User: What is the target?

Advisor: It is a SpoU-type tRNA/rRNA methyltransferase domain-containing protein from Myxococcia, possibly just one domain of it. The site is mostly loops, with proline-rich stretches near both ends of the chain and a short segment between them.

User: Here is the target: MPLRPRPDRHVFPTLPRRPIRMVLDGVSYLPNIGTMFRLCDAFRVERLYVCGYDLEPHRRRLLSAAAGTVGWVPWESRPDALGVVRESREAGYTVAAIELAEGSVAPESMRTDAPMCLVIGAERHGVSAEVLSLADQLVEIPSDGFGGSINLTTAAAIVLYAASRGYPLPPDP
And here is the starting design, a 64-residue minibinder: MRREEKLEYIRYWVRFLEEQLRKGLISPAHFAFQFAMLVAKYAELIGDEEAARRELEEVRRASR

Computed backbone of the complex, before any changes:
């Protein structure tokens, strides 16, 4: 099958985005951040928040790691994830944290009846305790394997795909 | 992208959501929050929240 035509690069930034905020809580490894930009582009999320890491000194390297998506994915650096989560709750978003925890749900079982603030933490520390205390749902990828945890960008991709199914976008006109 | 094209995309999105709601593919709660967000975006573009709500409610009625 032929590849689907892509929109004009000047039009694409103005097309609709899913009401999903993607929040990186303490993620500082640039290749992972670059991949997150590419995922936020692919699933057309509302905005990417990079919390606890100042991206401005690394903008050139970020452009390379993100394959240019920095130019049209809405994003901002924030001092911490807690502020973003609090603002999002005030704006009517429900908070979903990707975390291995009791009471978690599988990605396909997330509630999607409100705009979503989706949080993922650094691989060593996970989502901060203060943010977890404000989460309305905890999302865990079921794993039947023996190995250690999966990469955070792989986990994010699985969860974002599942979330995207609950927030449909109109077909291109 | 010109402002009128952005407004037309929002109207298109409202029609899409109304169809999804009619088919039972999204809940009324899901529709309500999406519609409110689209009204807010439309209002930002035209500078008038009441007019934005009125215009998008008319798009809804025409879609039913």
């Amino acid at each position: 099958m032929p590849l689907r035509p892509r929109p004009d690069r000047h039009v694409f930034p103005t097309l609709p985005r899913r009401p999903i905020r993607m929040v990186l809580d303490g993620v500082s490894y640039l290749p992972n951040i670059g991949t997150m930009f590419r995922l936020c582009d692919a699933f057309r999320v509302e905005r990417l928040y990079v919390c606890g890491y100042d991206l401005e000194p690394h903008r050139r390297r970020l452009l390379s790691a993100a394959a240019g998506t920095v130019g049209w994915v809405p994003w901002e650096s924030r001092p911490d994830a807690l502020g973003v989560v609090r603002e999002s709750r005030e704006a009517g978003y429900t908070v979903a944290a990707i975390e291995l925890a009791e009471g978690s749900v599988a990605p396909e079982s997330m509630r999607t009846d409100a705009p979503m603030c989706l949080v993922i933490g650094a691989e060593r520390h996970g989502v901060s305790a203060e943010v977890l205390s404000l989460a309305d749902q905890l999302v865990e990828i079921p794993s039947d394997g023996f190995g250690g945890s999966i990469n955070l960008t792989t986990a994010a991709a699985i969860v974002l795909y599942a979330a995207s199914r609950g927030y449909p976008l109109p077909p291109d006109p | 992208m010109r402002r009128e094209e952005k407004l037309e995309y929002i109207r298109y999105w409202v029609r899409f959501l109304e169809e999804q709601l009619r088919k039972g593919l999204i809940s009324p709660a899901h529709f309500a929050f999406q519609f409110a967000m689209l009204v807010a975006k439309y209002a930002e573009l035209i500078g008038d929240e009441e007019a934005a709500r009125r215009e998008l409610e008319e798009v809804r009625r025409a879609s039913r």
How do they meet?

Advisor: Every structure and binding outcome here comes from a predictive model, and none is measured. The binder's first helix lies against target V11 to P16 and P168 to P173, while its second meets target P19, T112 to P115 and Y167. Each candidate is compared with the parent sequence, the best design up to that point.

User: Describe the change in predicted affinity resulting from F16→M with A29→S.

Advisor: Predicted affinity falls sharply. In the parent, F16 on the first helix covers target P168 to P171, and A29 on the second grazes target D113. The candidate cannot be placed reliably. Losing a ring that suits prolines may matter, but the two effects cannot be separated.

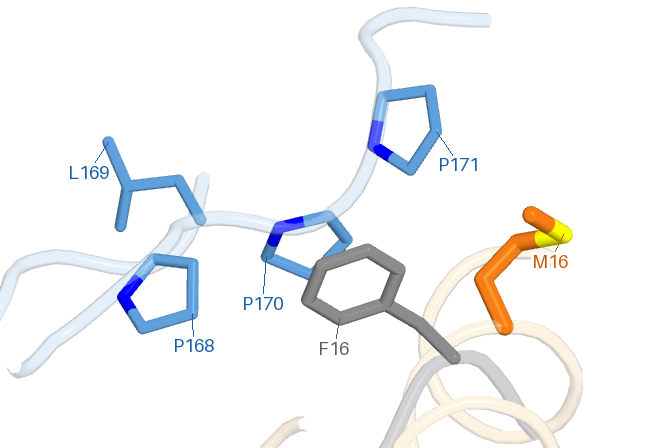
F16→M beside target P168 to P171, with the old side chain gray, the new one orange and target residues blue. Only one of the repeated predictions is pictured each time, with dashes for its possible hydrogen bonds; the description keeps to bonds found in a majority of the models.

User: Could L17→F give the binder a tighter hold on the target?

Advisor: No, the predicted hold stays similar, so the parent stays. L17, on the first helix, has no lasting contact, whereas F17 reaches target P16 and P170. The binder shifts, and its W13 gains target T14 and L15, but its Y12 loses target P170 and a backbone hydrogen bond to P171. Gains and losses may cancel.

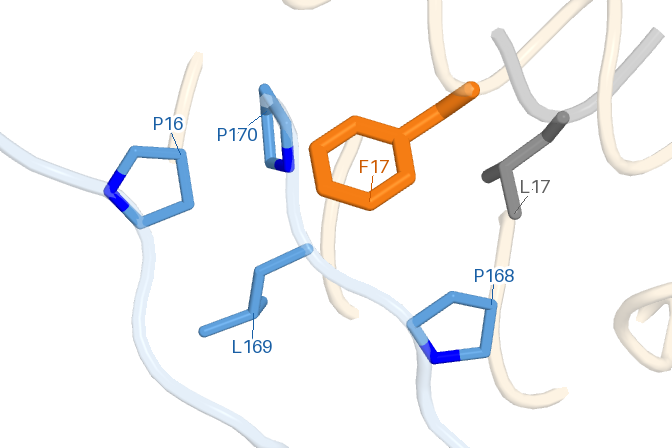
L17→F near target P16 and P168 to P170.

User: Is Y9→E a neutral change as far as binding goes?

Advisor: No, it is predicted to be highly detrimental. Y9, on the first helix, rests against target L15, P16 and P173, and with glutamate no dependable complex emerges. A charged carboxylate is probably a poor replacement for a ring among these nonpolar residues.

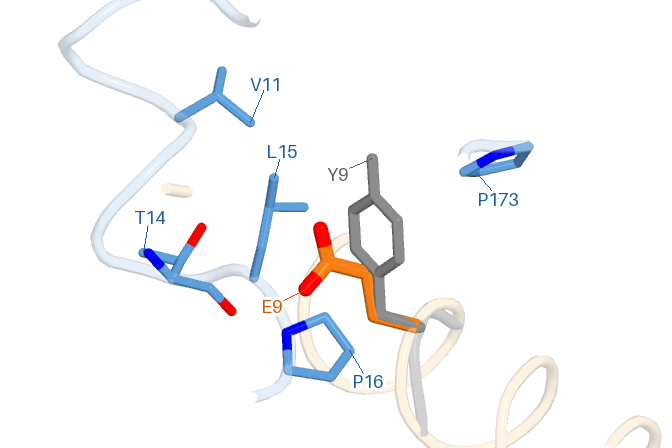
Y9→E laid onto the parent's pose, near target L15, P16 and P173.

User: What happens to predicted affinity with F16→Q and F33→K?

Advisor: It drops steeply, and the binder's position becomes uncertain. Besides removing F16 from the target's prolines, this takes away F33, which on the second helix touches target P19, D113 to P115 and Y167. Either swap of a ring for a polar side chain could be responsible.

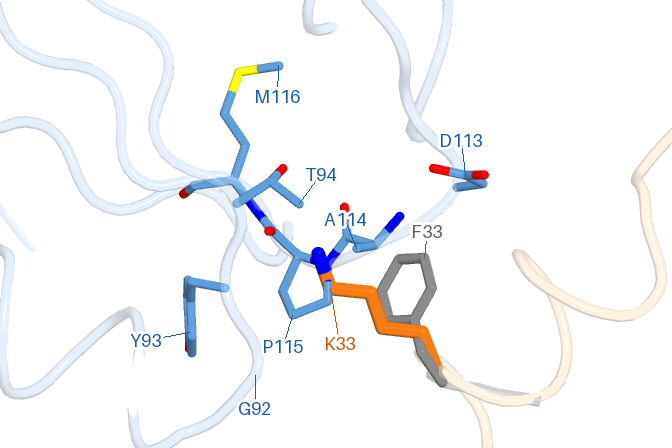
F33→K laid onto the parent's pose, near target Y93 and D113 to P115.

User: Could W13→K tighten the hold?

Advisor: No, the predicted hold is much looser, with no trustworthy placement. W13, on the first helix, bridges target P16, L169 and P170. A thin, charged lysine presumably cannot replace the broad indole face between those loops.

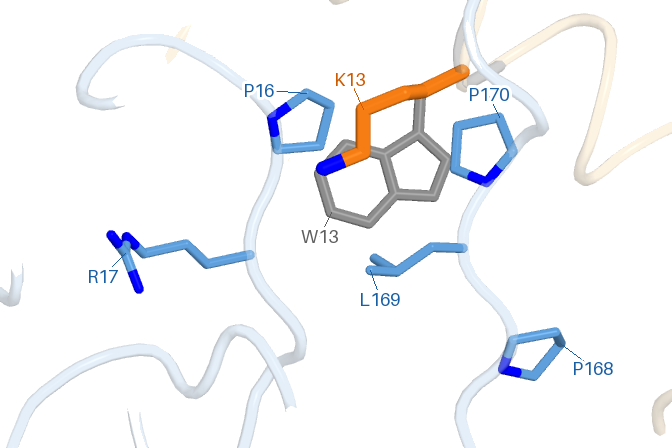
W13→K laid onto the parent's pose, near target P16, L169 and P170.

User: Is L25→K neutral for binding?

Advisor: No, it is predicted to be beneficial, and this candidate becomes the parent sequence. Position 25 is in the loop between the first two helices, and neither residue stays in touch with the target. Binder W13 loses target L169, so the contacts do not explain the gain.

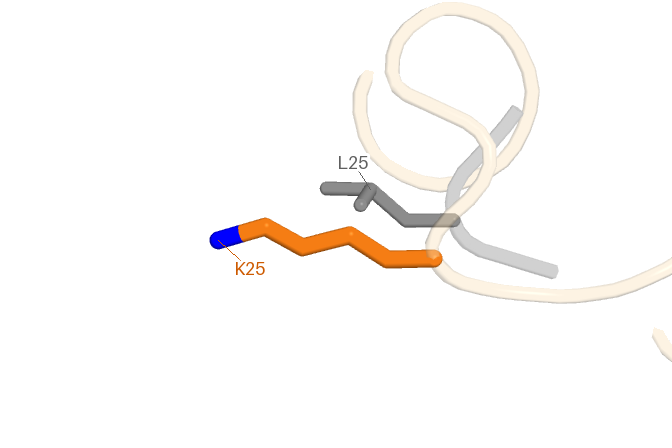
L25→K, with no target residue close enough to be drawn.

User: Describe the change in predicted affinity from F16→W.

Advisor: Predicted affinity falls. Tryptophan covers the same target stretch, P168 to P171. Binder K6 gains target T14 and W13 regains L169, but binder Q20 and I26 both lose target P168. In this parent, the larger ring may disturb its neighbours' fit.

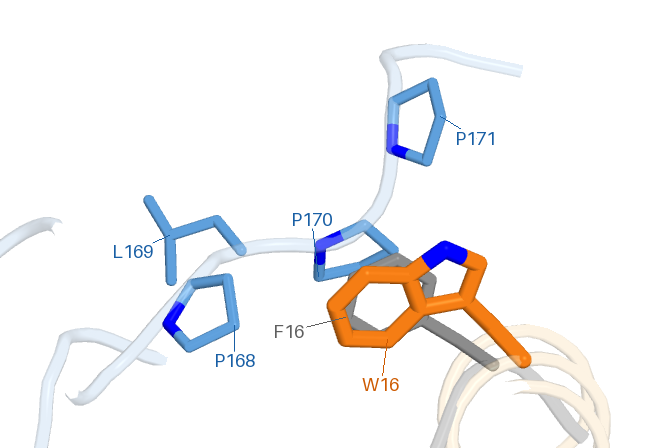
F16→W against target P168 to P171.

User: Could Q34→Y with M37→Q give a tighter hold?

Advisor: No, a far looser one is predicted. Both original residues sit on the second helix against target P19, and the candidate finds no convincing arrangement. Added bulk at 34 or added polarity at 37 could be the cause.

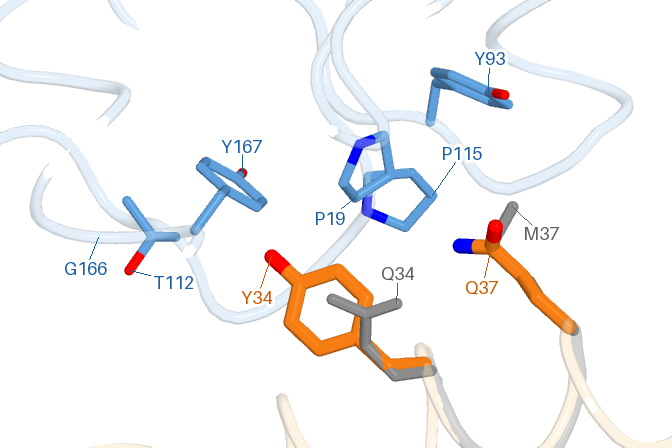
Q34→Y and M37→Q laid onto the parent's pose, near target P19, P115 and Y167.

User: Is Q34→Y alone a neutral change?

Advisor: No, it is strongly detrimental in the prediction. Tyrosine keeps target P19, adds Y167 and hydrogen bonds to the backbone of Y167 and P168. Despite some gains along the first helix, binder Y9 loses target P173, and binder Q20 and I26 lose P168. Accommodating the ring may cost more than its new bonds return.

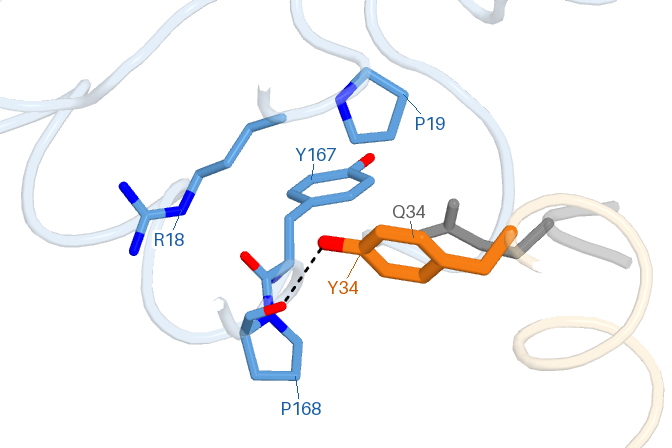
Q34→Y among target R18, P19, Y167 and P168.

User: How does predicted affinity respond to H30→P?

Advisor: It decreases. H30, early in the second helix, touches target Y167 and hydrogen bonds to the T112 backbone. Proline gives up that bond and meets target D113, A114 and Y167. The binder shifts, and its F33 trades those same residues for target Y93. The lost bond and displaced ring plausibly account for the decline.

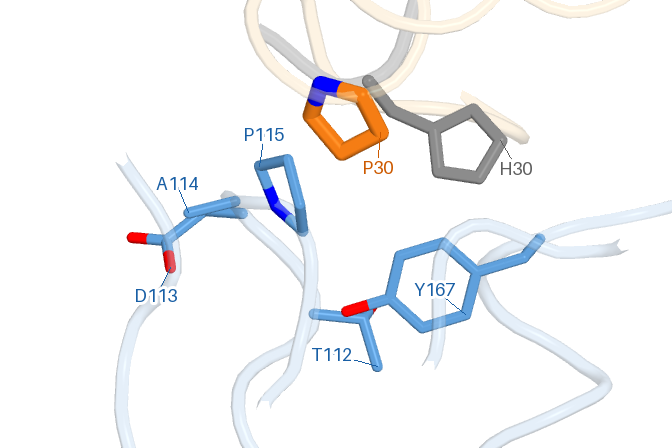
H30→P near target T112 to P115 and Y167, with the old binder laid onto the new pose.

User: Could F33→I strengthen the hold?

Advisor: No, the modelled hold is far weaker, and no reliable binding position remains. Isoleucine is still hydrophobic, but its short, branched shape probably cannot span target P19, D113 to P115 and Y167 as phenylalanine does.

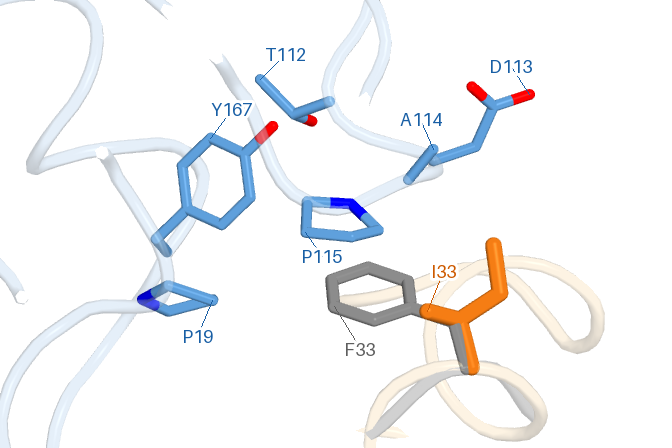
F33→I laid onto the parent's pose, near target P19, D113 to P115 and Y167.

User: Is Y9→K with M37→Q neutral?

Advisor: No, the pair is predicted to be very damaging, leaving the complex ill defined. In the parent, Y9 touches target L15 and P173, and M37 touches target P19. Both substitutions bring polar groups to nonpolar surfaces, and their shares of the loss are unknown.

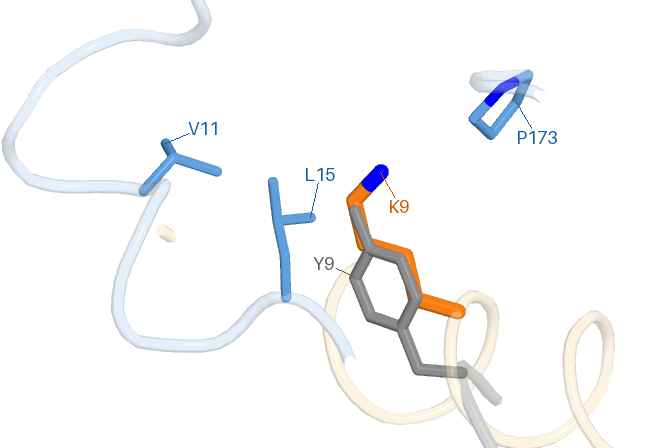
Y9→K near target V11, L15 and P173.

User: Describe what M37→K does to predicted affinity.

Advisor: Predicted affinity plunges, and the binder has no credible placement. Lysine is about as long as methionine, so its charge is the likelier problem beside the nonpolar ring of target P19.

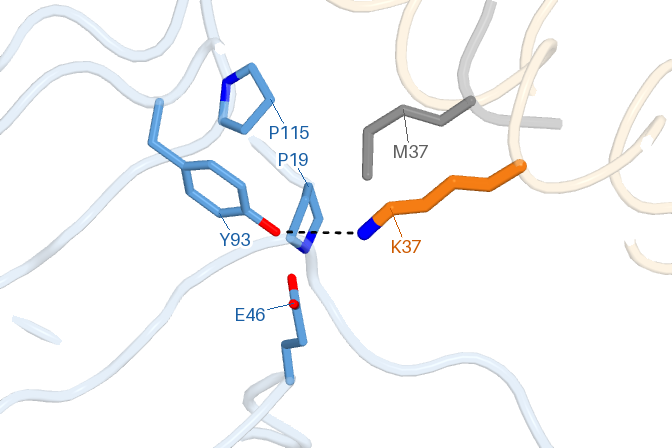
M37→K near target P19, E46, Y93 and P115.

User: Could F16→W with L17→F give a tighter hold?

Advisor: Yes, a tighter hold is predicted, and both pass into the parent sequence. W16 keeps target P168 to P171, while F17 adds P16 and P170. The binder shifts, its W13 gaining target T14 and L15 and its M1 gaining V11, as its Y9 leaves L15 and its Y12 leaves P170 and P171. Alone, F16→W is unfavorable and L17→F is neutral in the starting design, so the shift that accompanies F17 may let tryptophan fit better.

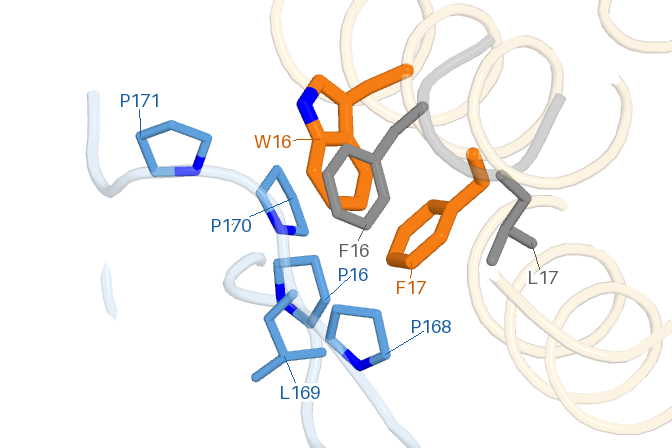
F16→W and L17→F against target P16 and P168 to P171.

User: Is Q34→Y neutral in this parent?

Advisor: No, it is predicted to be detrimental. Q34 now hydrogen bonds to the backbone of target R17. Tyrosine exchanges that for contact with target P19 and Y167 and backbone bonds to Y167 and P168. Binder Y9 and Y12 recover contacts, but W13 loses target T14, S27 loses D113 and H30 loses P19. Again, the ring seems to unsettle other residues.

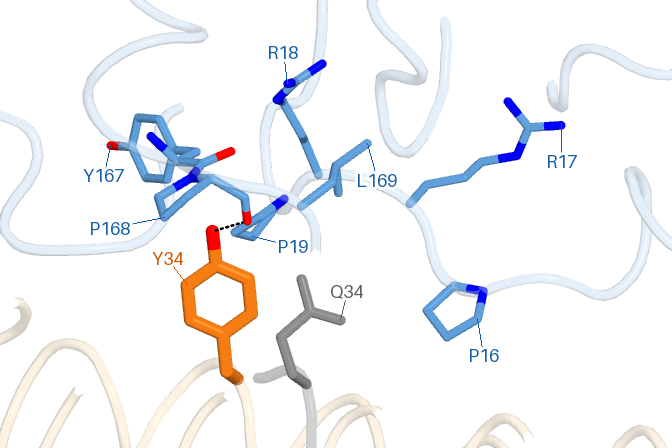
Q34→Y near target R17, P19, Y167 and P168.

User: What change in predicted affinity follows K41→L?

Advisor: It goes down. K41, on the second helix, hydrogen bonds to the backbone of target T14 and L15, whereas leucine only brushes T14. Those backbone carbonyls probably need a donor, which leucine lacks.

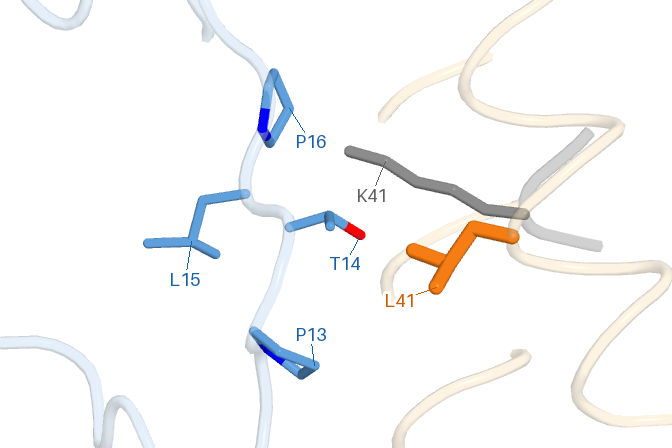
K41→L beside target P13 to P16.

User: Could I26→T with K41→E tighten the hold?

Advisor: No, the predicted hold loosens. In the binder's loop, T26 retains the contact with target P168, though neighbouring S27 loses target D113. E41 touches target T14 but loses the backbone bonds to T14 and L15. That fits a need for a donor, although threonine may contribute too.

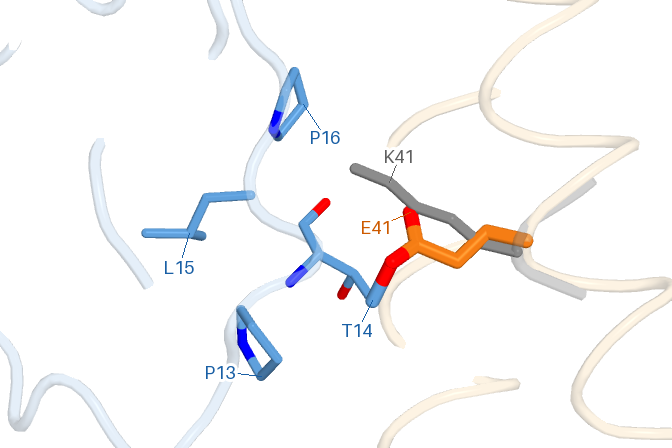
K41→E beside target P13 to P16.

User: Is H30→P a neutral change in this parent?

Advisor: No, it is predicted to be beneficial, and it joins the parent sequence. Here H30 touches target P19, Y167 and P168 and has no bond to T112 to lose. Proline settles against target D113, A114 and Y167, with no contacts lost elsewhere. Proline is often tolerated near a helix's start, and this time binder F33 is undisturbed, which may explain the reversal.

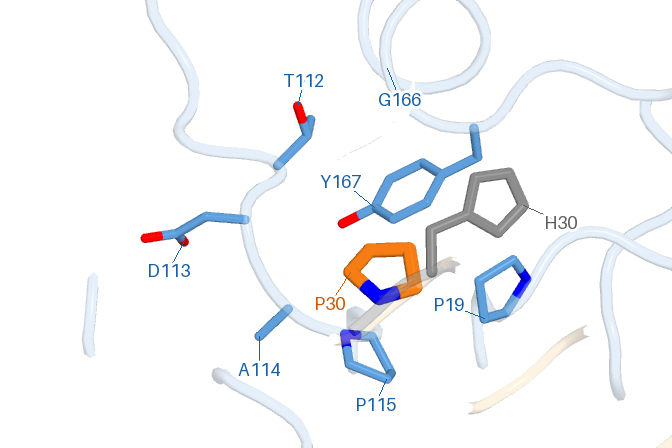
H30→P near target P19, D113, A114 and Y167.

User: Describe the change in predicted affinity from A29→P with F33→M.

Advisor: Predicted affinity falls. Like alanine, P29 only skims target D113 to P115. M33 keeps target P19 but exchanges E46 for Y93 and P115, and binder P30 also reaches P115. Losing the ring or stiffening the helix's start with another proline could be at fault.

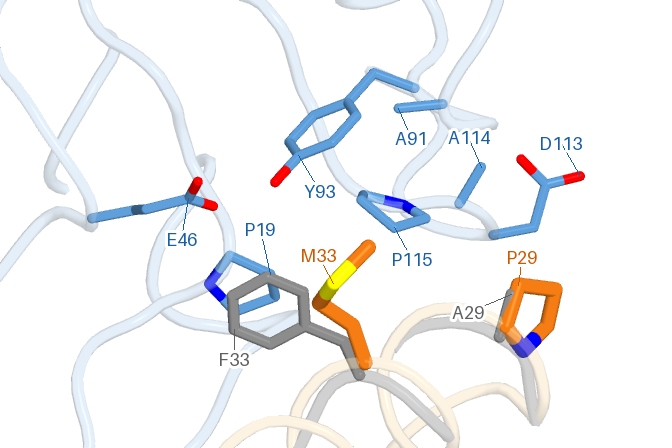
A29→P and F33→M near target P19, E46, Y93 and D113 to P115.

User: Which design comes out best overall?

Advisor: The one carrying F16→W, L17→F, L25→K and H30→P. It has a confidently modelled interface and is predicted to bind far better than the starting design.
Its sequence is: MRREEKLEYIRYWVRWFEEQLRKGKISPAPFAFQFAMLVAKYAELIGDEEAARRELEEVRRASR

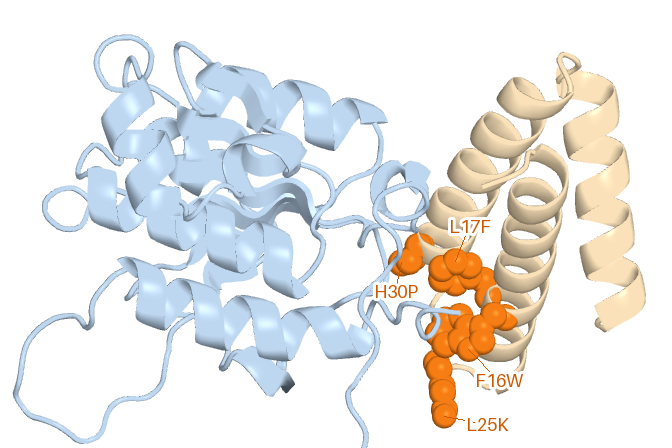
The final complex, with the target pale blue, the binder pale orange and side chains that differ from the start as orange spheres.

User: What does this target want from a binder?

Advisor: The predictions favor aromatic faces against its prolines. On the binder's first helix, that means Y9 at target P173, W13 across T14 to P16 and P170, and W16 paired with F17 over P16 and P168 to P171. In the binder's loop, I26 meets target P168 and S27 meets D113, while lysine is preferred to leucine at 25 for reasons that remain unclear.

On the second helix, they favor F33 against target P19, methionine at 37, and hydrogen bonding to the target backbone, from Q34 to R17 and from K41 to T14 and L15. Proline at 30 suits target D113, A114 and Y167, but is favored only in the parent carrying W16 and F17.

The predictions argue against glutamate at 9, lysine at 13 or 37, isoleucine at 33, tyrosine at 34 and losing the donor at 41. They also warn against judging a substitution by its new contacts alone, since what its neighbours give up may matter more.